# Substitutions in a nanobody against a bat UPAR/Ly6 domain

A surface that mixes charged side chains, aromatic rings and exposed backbone poses an awkward chemical problem. A binder gains by covering the rings, but every polar group it buries gives up water and needs a replacement partner. The site considered here, on the strands and loops of a UPAR/Ly6 domain-containing protein from Vespertilionidae, is such a surface.

Target sequence: ALRCFKCDLLNATGVCEHGEGSCQAMGSQECFLRKVYEDDRFQYGYQGCRDLCISMFILKPNTLVTIECCHDVSFCNRL

Starting nanobody: EVKLVESGGGLVQPGGSLRLSCAASGSTFIPRIMGWYRQTPGKQRDLVADISRSGNTIYGDSVKGRFTISRDNTKNTVYLQMNSLKPEDTAVYYCYGVLSNGRQYWGQGTQVTVSS

Folding the sequences together gives this model.
């Protein structure tokens, strides 16, 4: 079964401050990584298991949010 | 390169206990996740338990309430206390570790046999 990193808050240095662990991707879930950048600098992120995951990015003034989905190998949702 | 070395396996009667240990060496990085899988002949590896650096744990359904995983980050070692052992727990137990970059390391395995 596919296993993923879990983290409720990745800080700007890539360290998990809250909710560090792992999760099992059940059914159609994939490994999920969301990253928030402000002024082209990584600020914080999230890792987990997500249903209906679609890789994409969202551009706003001064903010970039990236969403990366993967299922090729366990723990692929790494920074 | 990280090396994982298991110890503590062996033969035990049903209802008995064993404590497995696994030490990680060869790296200054503490693995983000450490844990155990087990494999019986002819079957795929099954998750037994894993534990994060901060102590958050996951257990396989068949071992909940009987096995306890813990880790000592100062020794870079993970432990598995196995109580109330059943013949169904007979398997090769593999330690594993996962670094923050997703790289996984596996031990060579230690045999646990539960038999009367």
């Amino acid at each position: 079964a596919l296993r993923c990193f879990k983290c409720d808050l990745l800080n700007a240095t890539g360290v998990c401050e809250h909710g560090e662990g792992s999760c099992q991707a059940m059914g159609s879930q994939e490994c999920f990584l969301r990253k928030v950048y402000e002024d082209d600098r990584f600020q914080y992120g999230y890792q987990g298991c997500r249903d209906l995951c679609i890789s994409m990015f969202i551009l706003k003034p001064n903010t970039l949010v990236t969403i990366e989905c993967c299922h090729d190998v366990s723990f692929c949702n790494r920074l | 390169e990280v090396k994982l070395v298991e110890s503590g396996g062996g033969l035990v009667q049903p209802g008995g206990s064993l404590r497995l240990s696994c030490a990680a060496s060869g790296s200054t990085f503490i693995p983000r996740i450490m844990g155990w899988y087990r494999q019986t002949p002819g079957k795929q590896r099954d998750l037994v338990a894993d534990i994060s650096r901060s102590g958050n744990t996951i257990y396989g359904d068949s071992v909940k309430g009987r096995f306890t995983i813990s880790r000592d980050n100062t020794k870079n070692t993970v432990y598995l206390q196995m109580n109330s052992l059943k013949p169904e727990d007979t398997a090769v137990y593999y330690c594993y570790g996962v670094l923050s970059n997703g790289r996984q390391y596996w031990g060579q395995g230690t045999q646990v046999t539960v038999s009367s």

All structures and binding verdicts here come from computation rather than experiment. Numbering runs sequentially along each chain, without an antibody scheme. Each step substitutes nanobody residues in the baseline, meaning the best design so far.

## Step 1: N56Q

N56, in CDR2, hydrogen-bonds to the backbone of target E20. I'd call N56Q a predicted loser for binding the target. Glutamine rests against target G19 and gives up that bond, probably because its extra methylene carries the amide out of position.

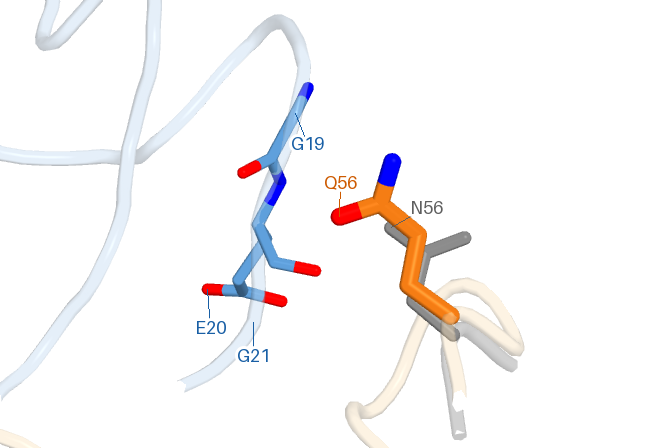
N56Q with target G19, E20 and G21, showing the old side chain in gray, the new one in orange and the target residues in blue. Dashes in these pictures mark polar contacts in a single prediction; the text counts only contacts that most of the models share.

## Step 2: R53H

R53, also in CDR2, forms a salt bridge with target E20. The R53H variant is predicted to associate more readily than the baseline, and replaces it. The bridge disappears, but E20 gains hydrogen bonds from the nanobody's H53 backbone, S52 side chain, and S54 backbone and side chain. These neutral donors may suit the carboxylate better than a flexible arginine does.

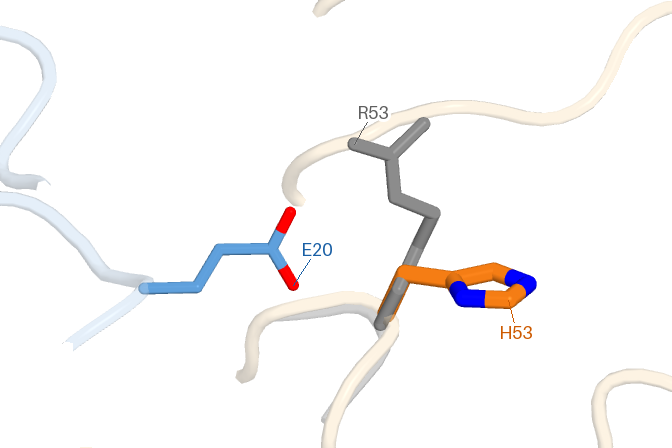
R53H beside target E20.

## Step 3: S52R

S52 in CDR2 lies against target E20, hydrogen-bonding to its backbone and side chain. Between the baseline and S52R, the better predicted binder is the baseline, by far. The variant cannot be placed reliably on the target, which suggests that arginine is too large for this spot.

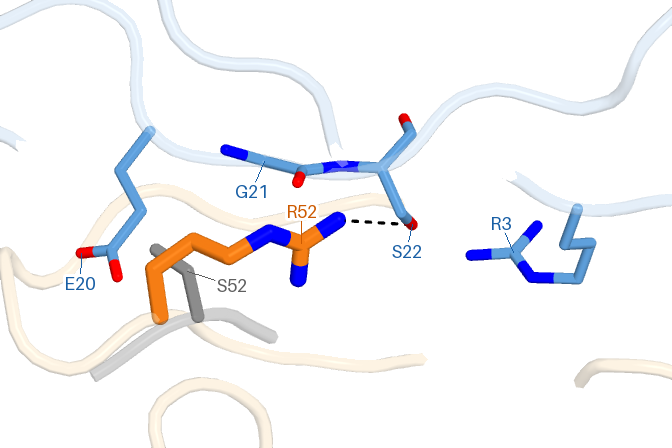
S52R with target R3, E20, G21 and S22.

## Step 4: R32F

R32 in CDR1 reaches across the target, touching F5, forming a salt bridge with E20, and hydrogen-bonding to Q47 and the K6 backbone. R32F is predicted to weaken binding greatly. No dependable bound arrangement emerges. Phenylalanine cannot supply those polar interactions, and its rigid ring may also fit poorly.

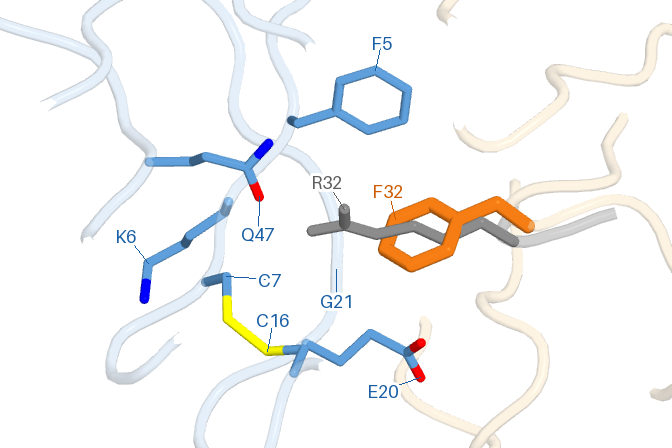
R32F among target F5, K6, E20, Q47 and their neighbors.

## Step 5: S54R

S54 in CDR2 sits against target E20, donating hydrogen bonds from its backbone and hydroxyl. I'd call S54R a heavy loser for predicted binding. Arginine keeps the backbone bond and reaches the backbone of target C16, but the side chains at nanobody positions 54 and 52 no longer bond to the E20 carboxylate. The new contact apparently cannot repay that loss.

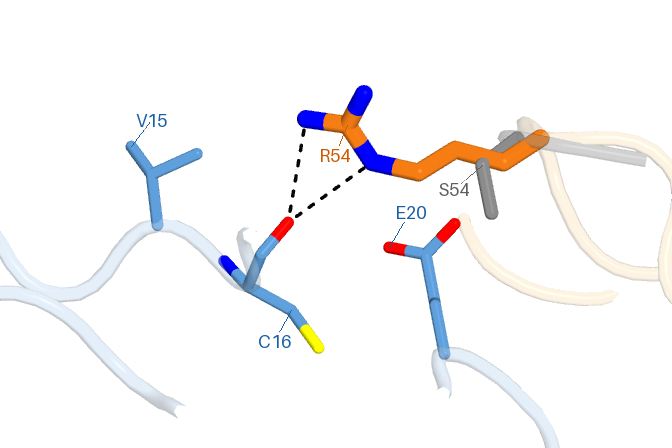
S54R near target V15, C16 and E20.

## Step 6: I58V

I58 in CDR2 only grazes target R3 and S22. The I58V variant is expected to associate more readily than the baseline, and is carried forward. Valine, one carbon smaller, grazes the same residues, so the contacts do not explain the gain.

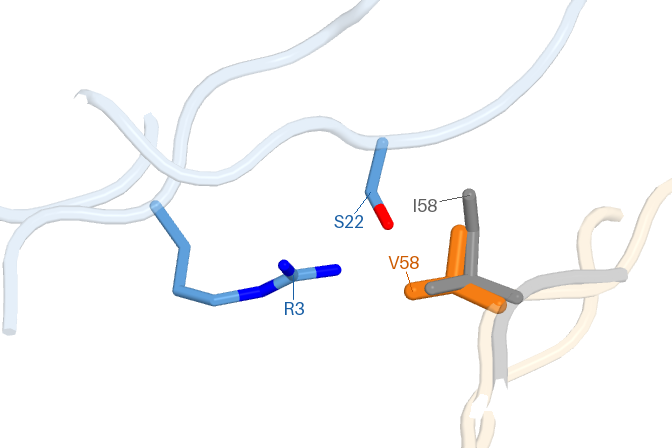
I58V beside target R3 and S22.

## Step 7: H53R+L99T

The H53 backbone bonds to target E20, while L99 in CDR3 brushes target F5. Of the baseline and H53R+L99T, the baseline is the better predicted binder. T99 still brushes F5. R53 recovers its salt bridge, but nanobody S54 loses its hydrogen bonds to E20. This mirrors step 2 and points toward arginine as the cause, though L99T may contribute.

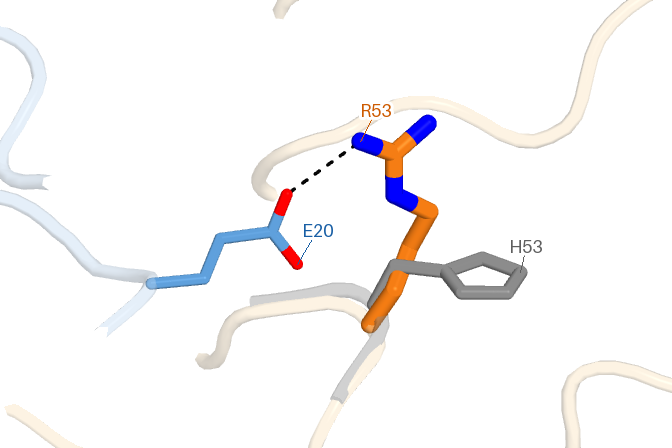
H53R beside target E20.

## Step 8: N101S

N101 in CDR3 makes glancing contact with target R78. N101S has essentially no effect on predicted binding, and the baseline keeps asparagine. The S101 backbone hydrogen-bonds to R78, perhaps gaining little over the water it displaces.

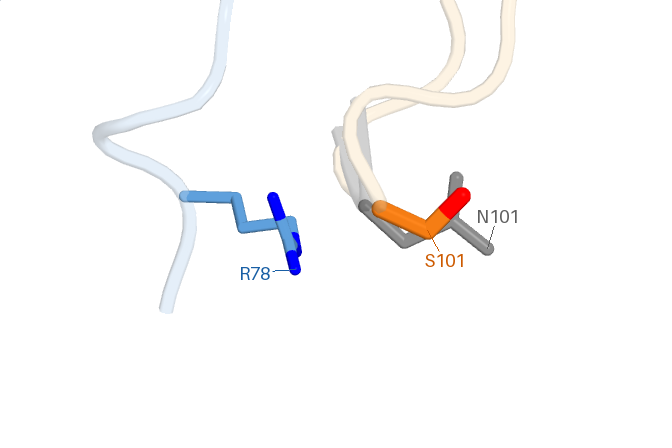
N101S beside target R78.

## Step 9: S52A

In the current baseline, S52 touches target E20 and hydrogen-bonds to its backbone. I'd call S52A neutral for predicted binding, and it is not adopted at this step. Alanine stays against E20 without that bond, and the bond from the nanobody's H53 backbone also goes. Together with step 3, this suggests that small size matters more here than the hydroxyl.

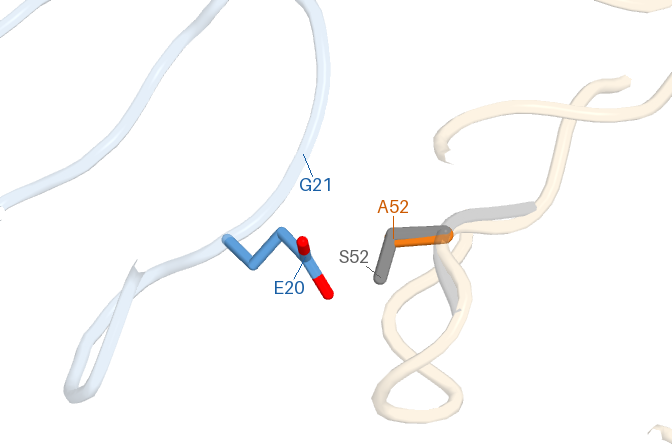
S52A with target E20 and G21.

## Step 10: R32V+Q104L

R32 engages target F5, K6, E20 and Q47, while Q104 in CDR3 lies on target F75 and bonds to the target's S74 backbone. The R32V+Q104L variant is predicted to associate less readily than the baseline. V32 merely touches E20, and L104 keeps only the F75 contact. Lost polar interactions are the likely cost, but it cannot be divided between the substitutions.

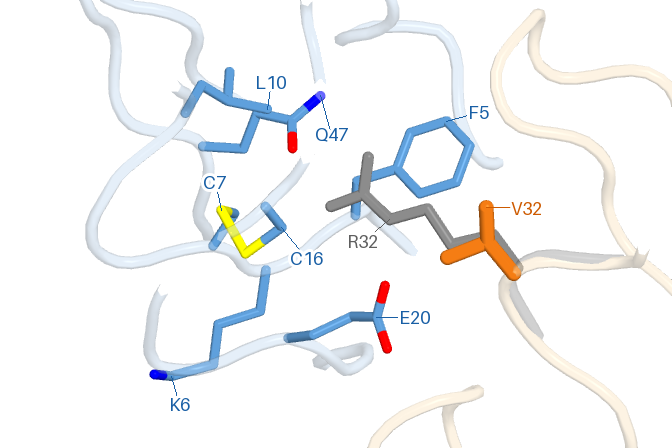
R32V among target F5, K6, E20, Q47 and nearby residues.

## Step 11: N56H+N101M

N56 rests on target E20 and bonds to its backbone, and N101 skims target R78. Between the baseline and N56H+N101M, the baseline is by far the better predicted binder. Yet H56 keeps the old contacts, and the M101 backbone gains a bond to R78. The contacts leave the drop unexplained, and neither substitution can be singled out.

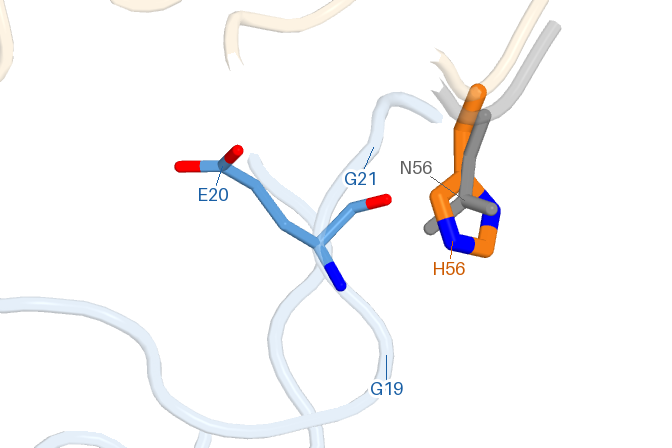
N56H with target G19, E20 and G21.

## Step 12: N56S

N56 again starts against target E20, bonded to its backbone. N56S weakens predicted binding. Serine keeps the hydrogen bond but loses the packing, and nanobody S52 loses its own bond to the E20 backbone. Since both longer and shorter replacements fare worse, asparagine seems to have the appropriate reach.

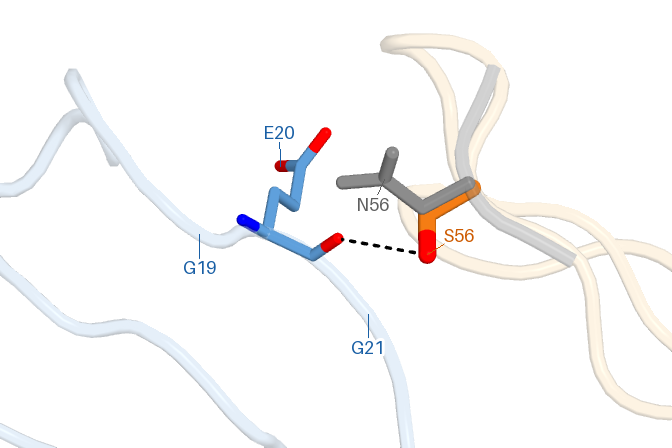
N56S with target G19, E20 and G21.

## Step 13: G102E

G102 in CDR3 lightly contacts target F5, F75 and R78. I'd call G102E a predicted loser by a wide margin. Glutamate grazes F5 and R78, leaves F75, and forms no salt bridge despite the nearby positive charge. The loop may need glycine's small size or backbone freedom.

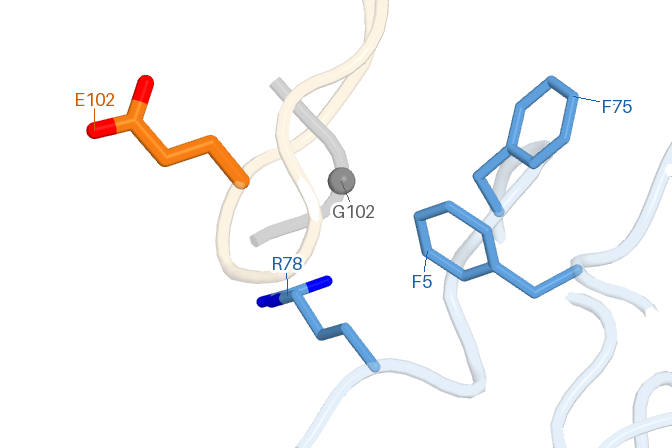
G102E near target F5, F75 and R78.

## Step 14: V58R

V58 makes only marginal contact with target R3 and S22. The V58R variant is predicted to associate far less readily than the baseline. New hydrogen bonds nevertheless join R58 to S22 and nanobody Y37 to R3. The cost of placing a bulky cation near the target's arginine may outweigh them.

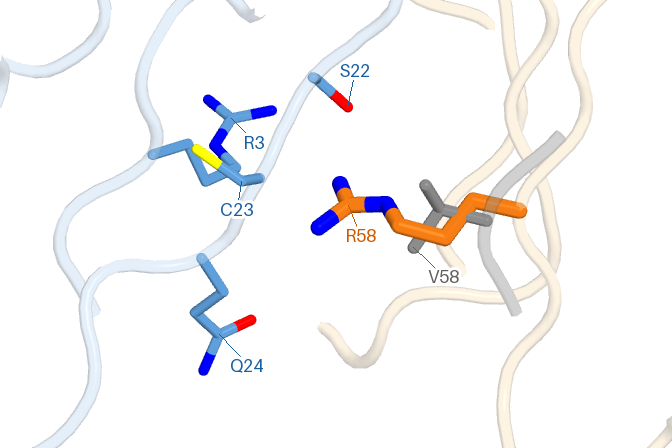
V58R with target R3, S22, C23 and Q24.

## Step 15: S52A+Y96N

S52 touches target E20 and bonds to its backbone, whereas Y96 in CDR3 has no lasting contact with the target. Of the baseline and S52A+Y96N, the better predicted binder is the variant, so both substitutions are carried forward. A52 behaves as in step 9, and N96 also lacks any lasting contact. Because S52A alone is neutral, the gain appears to require Y96N, by itself or together with alanine. An effect on loop shape is possible, but the contacts offer no explanation.

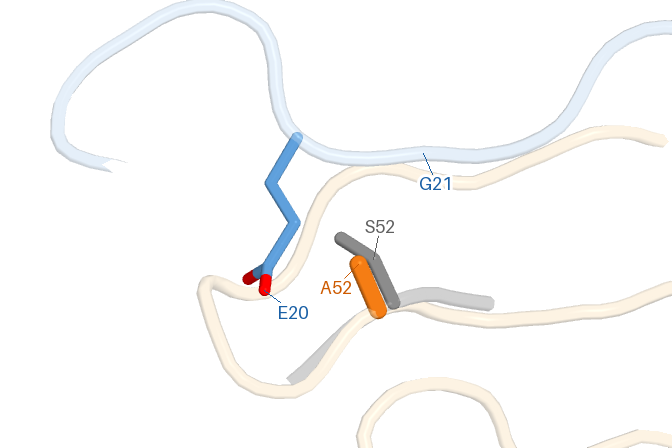
S52A beside target E20 and G21.

## Step 16: Q104R

Q104 lies against target F75. Q104R sharply weakens predicted binding. Arginine retains that contact, nanobody L47 now meets target R3, and the nanobody's N101 backbone bonds to target R78. These additions do not account for the loss, although extra positive charge may be unwelcome near the part of the site that includes R78.

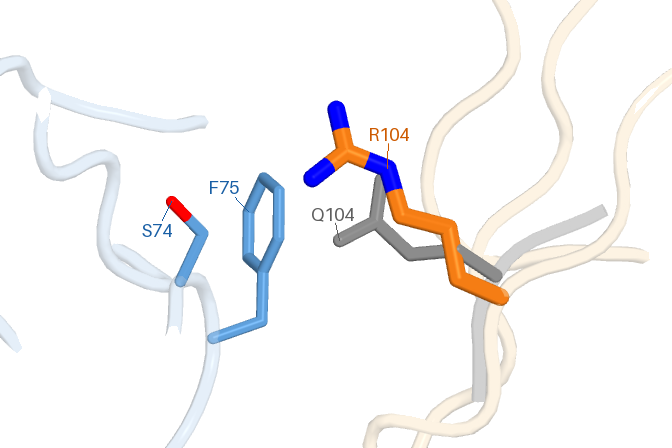
Q104R beside target S74 and F75.

## Step 17: L99M+S100D

In CDR3, L99 brushes target F5, and S100 brushes target F5 and R78. I'd call L99M+S100D neutral for predicted binding, and the baseline stands. The contacts remain faint, and aspartate makes no salt bridge with R78. Both side chains probably contribute little, though opposing effects could cancel.

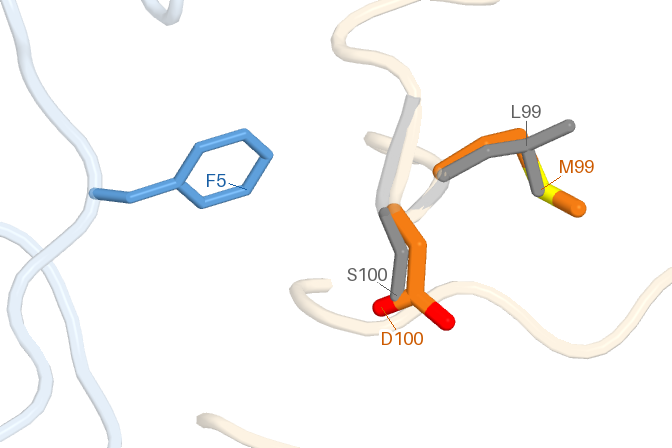
L99M+S100D near target F5.

## Step 18: R32D

R32 touches target F5, bonds to target Q47 and the K6 backbone, and pairs with target E20. The R32D variant is expected to associate less readily than the baseline. Those interactions vanish, aspartate sits close to E20, and nanobody I33 shifts from target G21 to S22. As with the other replacements here, losing arginine's polar contacts is the likely cost, now accompanied by repulsion between like charges.

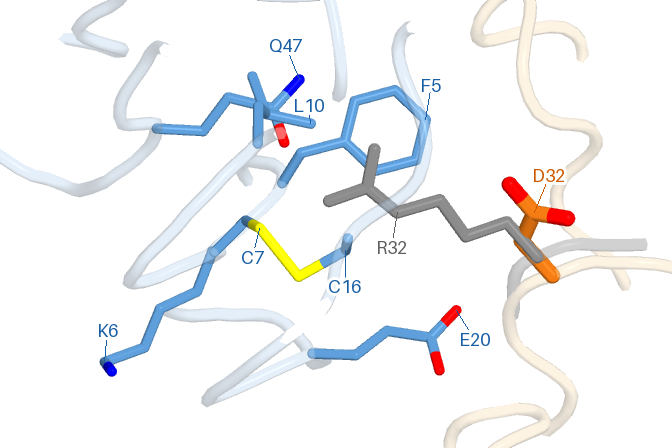
R32D among target F5, K6, E20, Q47 and surrounding residues.

## The final design: S52A+R53H+I58V+Y96N

The best design is the baseline established in step 15. It is predicted to bind far better than the starting nanobody, and its interface is modelled with confidence.

Final nanobody: EVKLVESGGGLVQPGGSLRLSCAASGSTFIPRIMGWYRQTPGKQRDLVADIAHSGNTVYGDSVKGRFTISRDNTKNTVYLQMNSLKPEDTAVYYCNGVLSNGRQYWGQGTQVTVSS

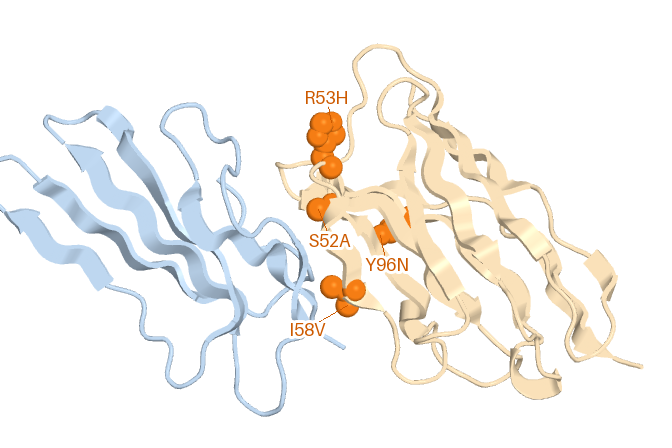
The whole final complex, with the target in pale blue, the nanobody in pale orange and the side chains that differ from the start as orange spheres.

## What this target wants from a binder

The predictions favor a binder that surrounds target E20. Nanobody R32 supplies the positive charge while also engaging target F5, K6 and Q47, and every variant lacking it fares worse. CDR2 does best with compact, neutral residues: alanine or serine at 52, serine at 54 to hydrogen-bond to the carboxylate, and asparagine at 56 to reach the backbone. Histidine is favored over arginine at 53, apparently because it lets S54 make its bonds.

Elsewhere in the model, nanobody D50 pairs with target R3 and bonds to target S22, framework Y37 lies against that same arginine, and nanobody I33 covers target G21. Nanobody V98 provides a nonpolar surface for target F5 and F75. These nanobody positions are never varied, so their preferences rest on structure alone. Among those that are varied, the predictions favor valine at 58, glycine at 102, glutamine at 104 against target F75, and asparagine at 96 in the company of A52.

The predictions argue against arginine at nanobody positions 52, 54, 58 and 104, and against the acidic substitutions R32D and G102E. They also caution against judging a substitution by its new hydrogen bonds alone, since several variants gain them and are still expected to bind much worse.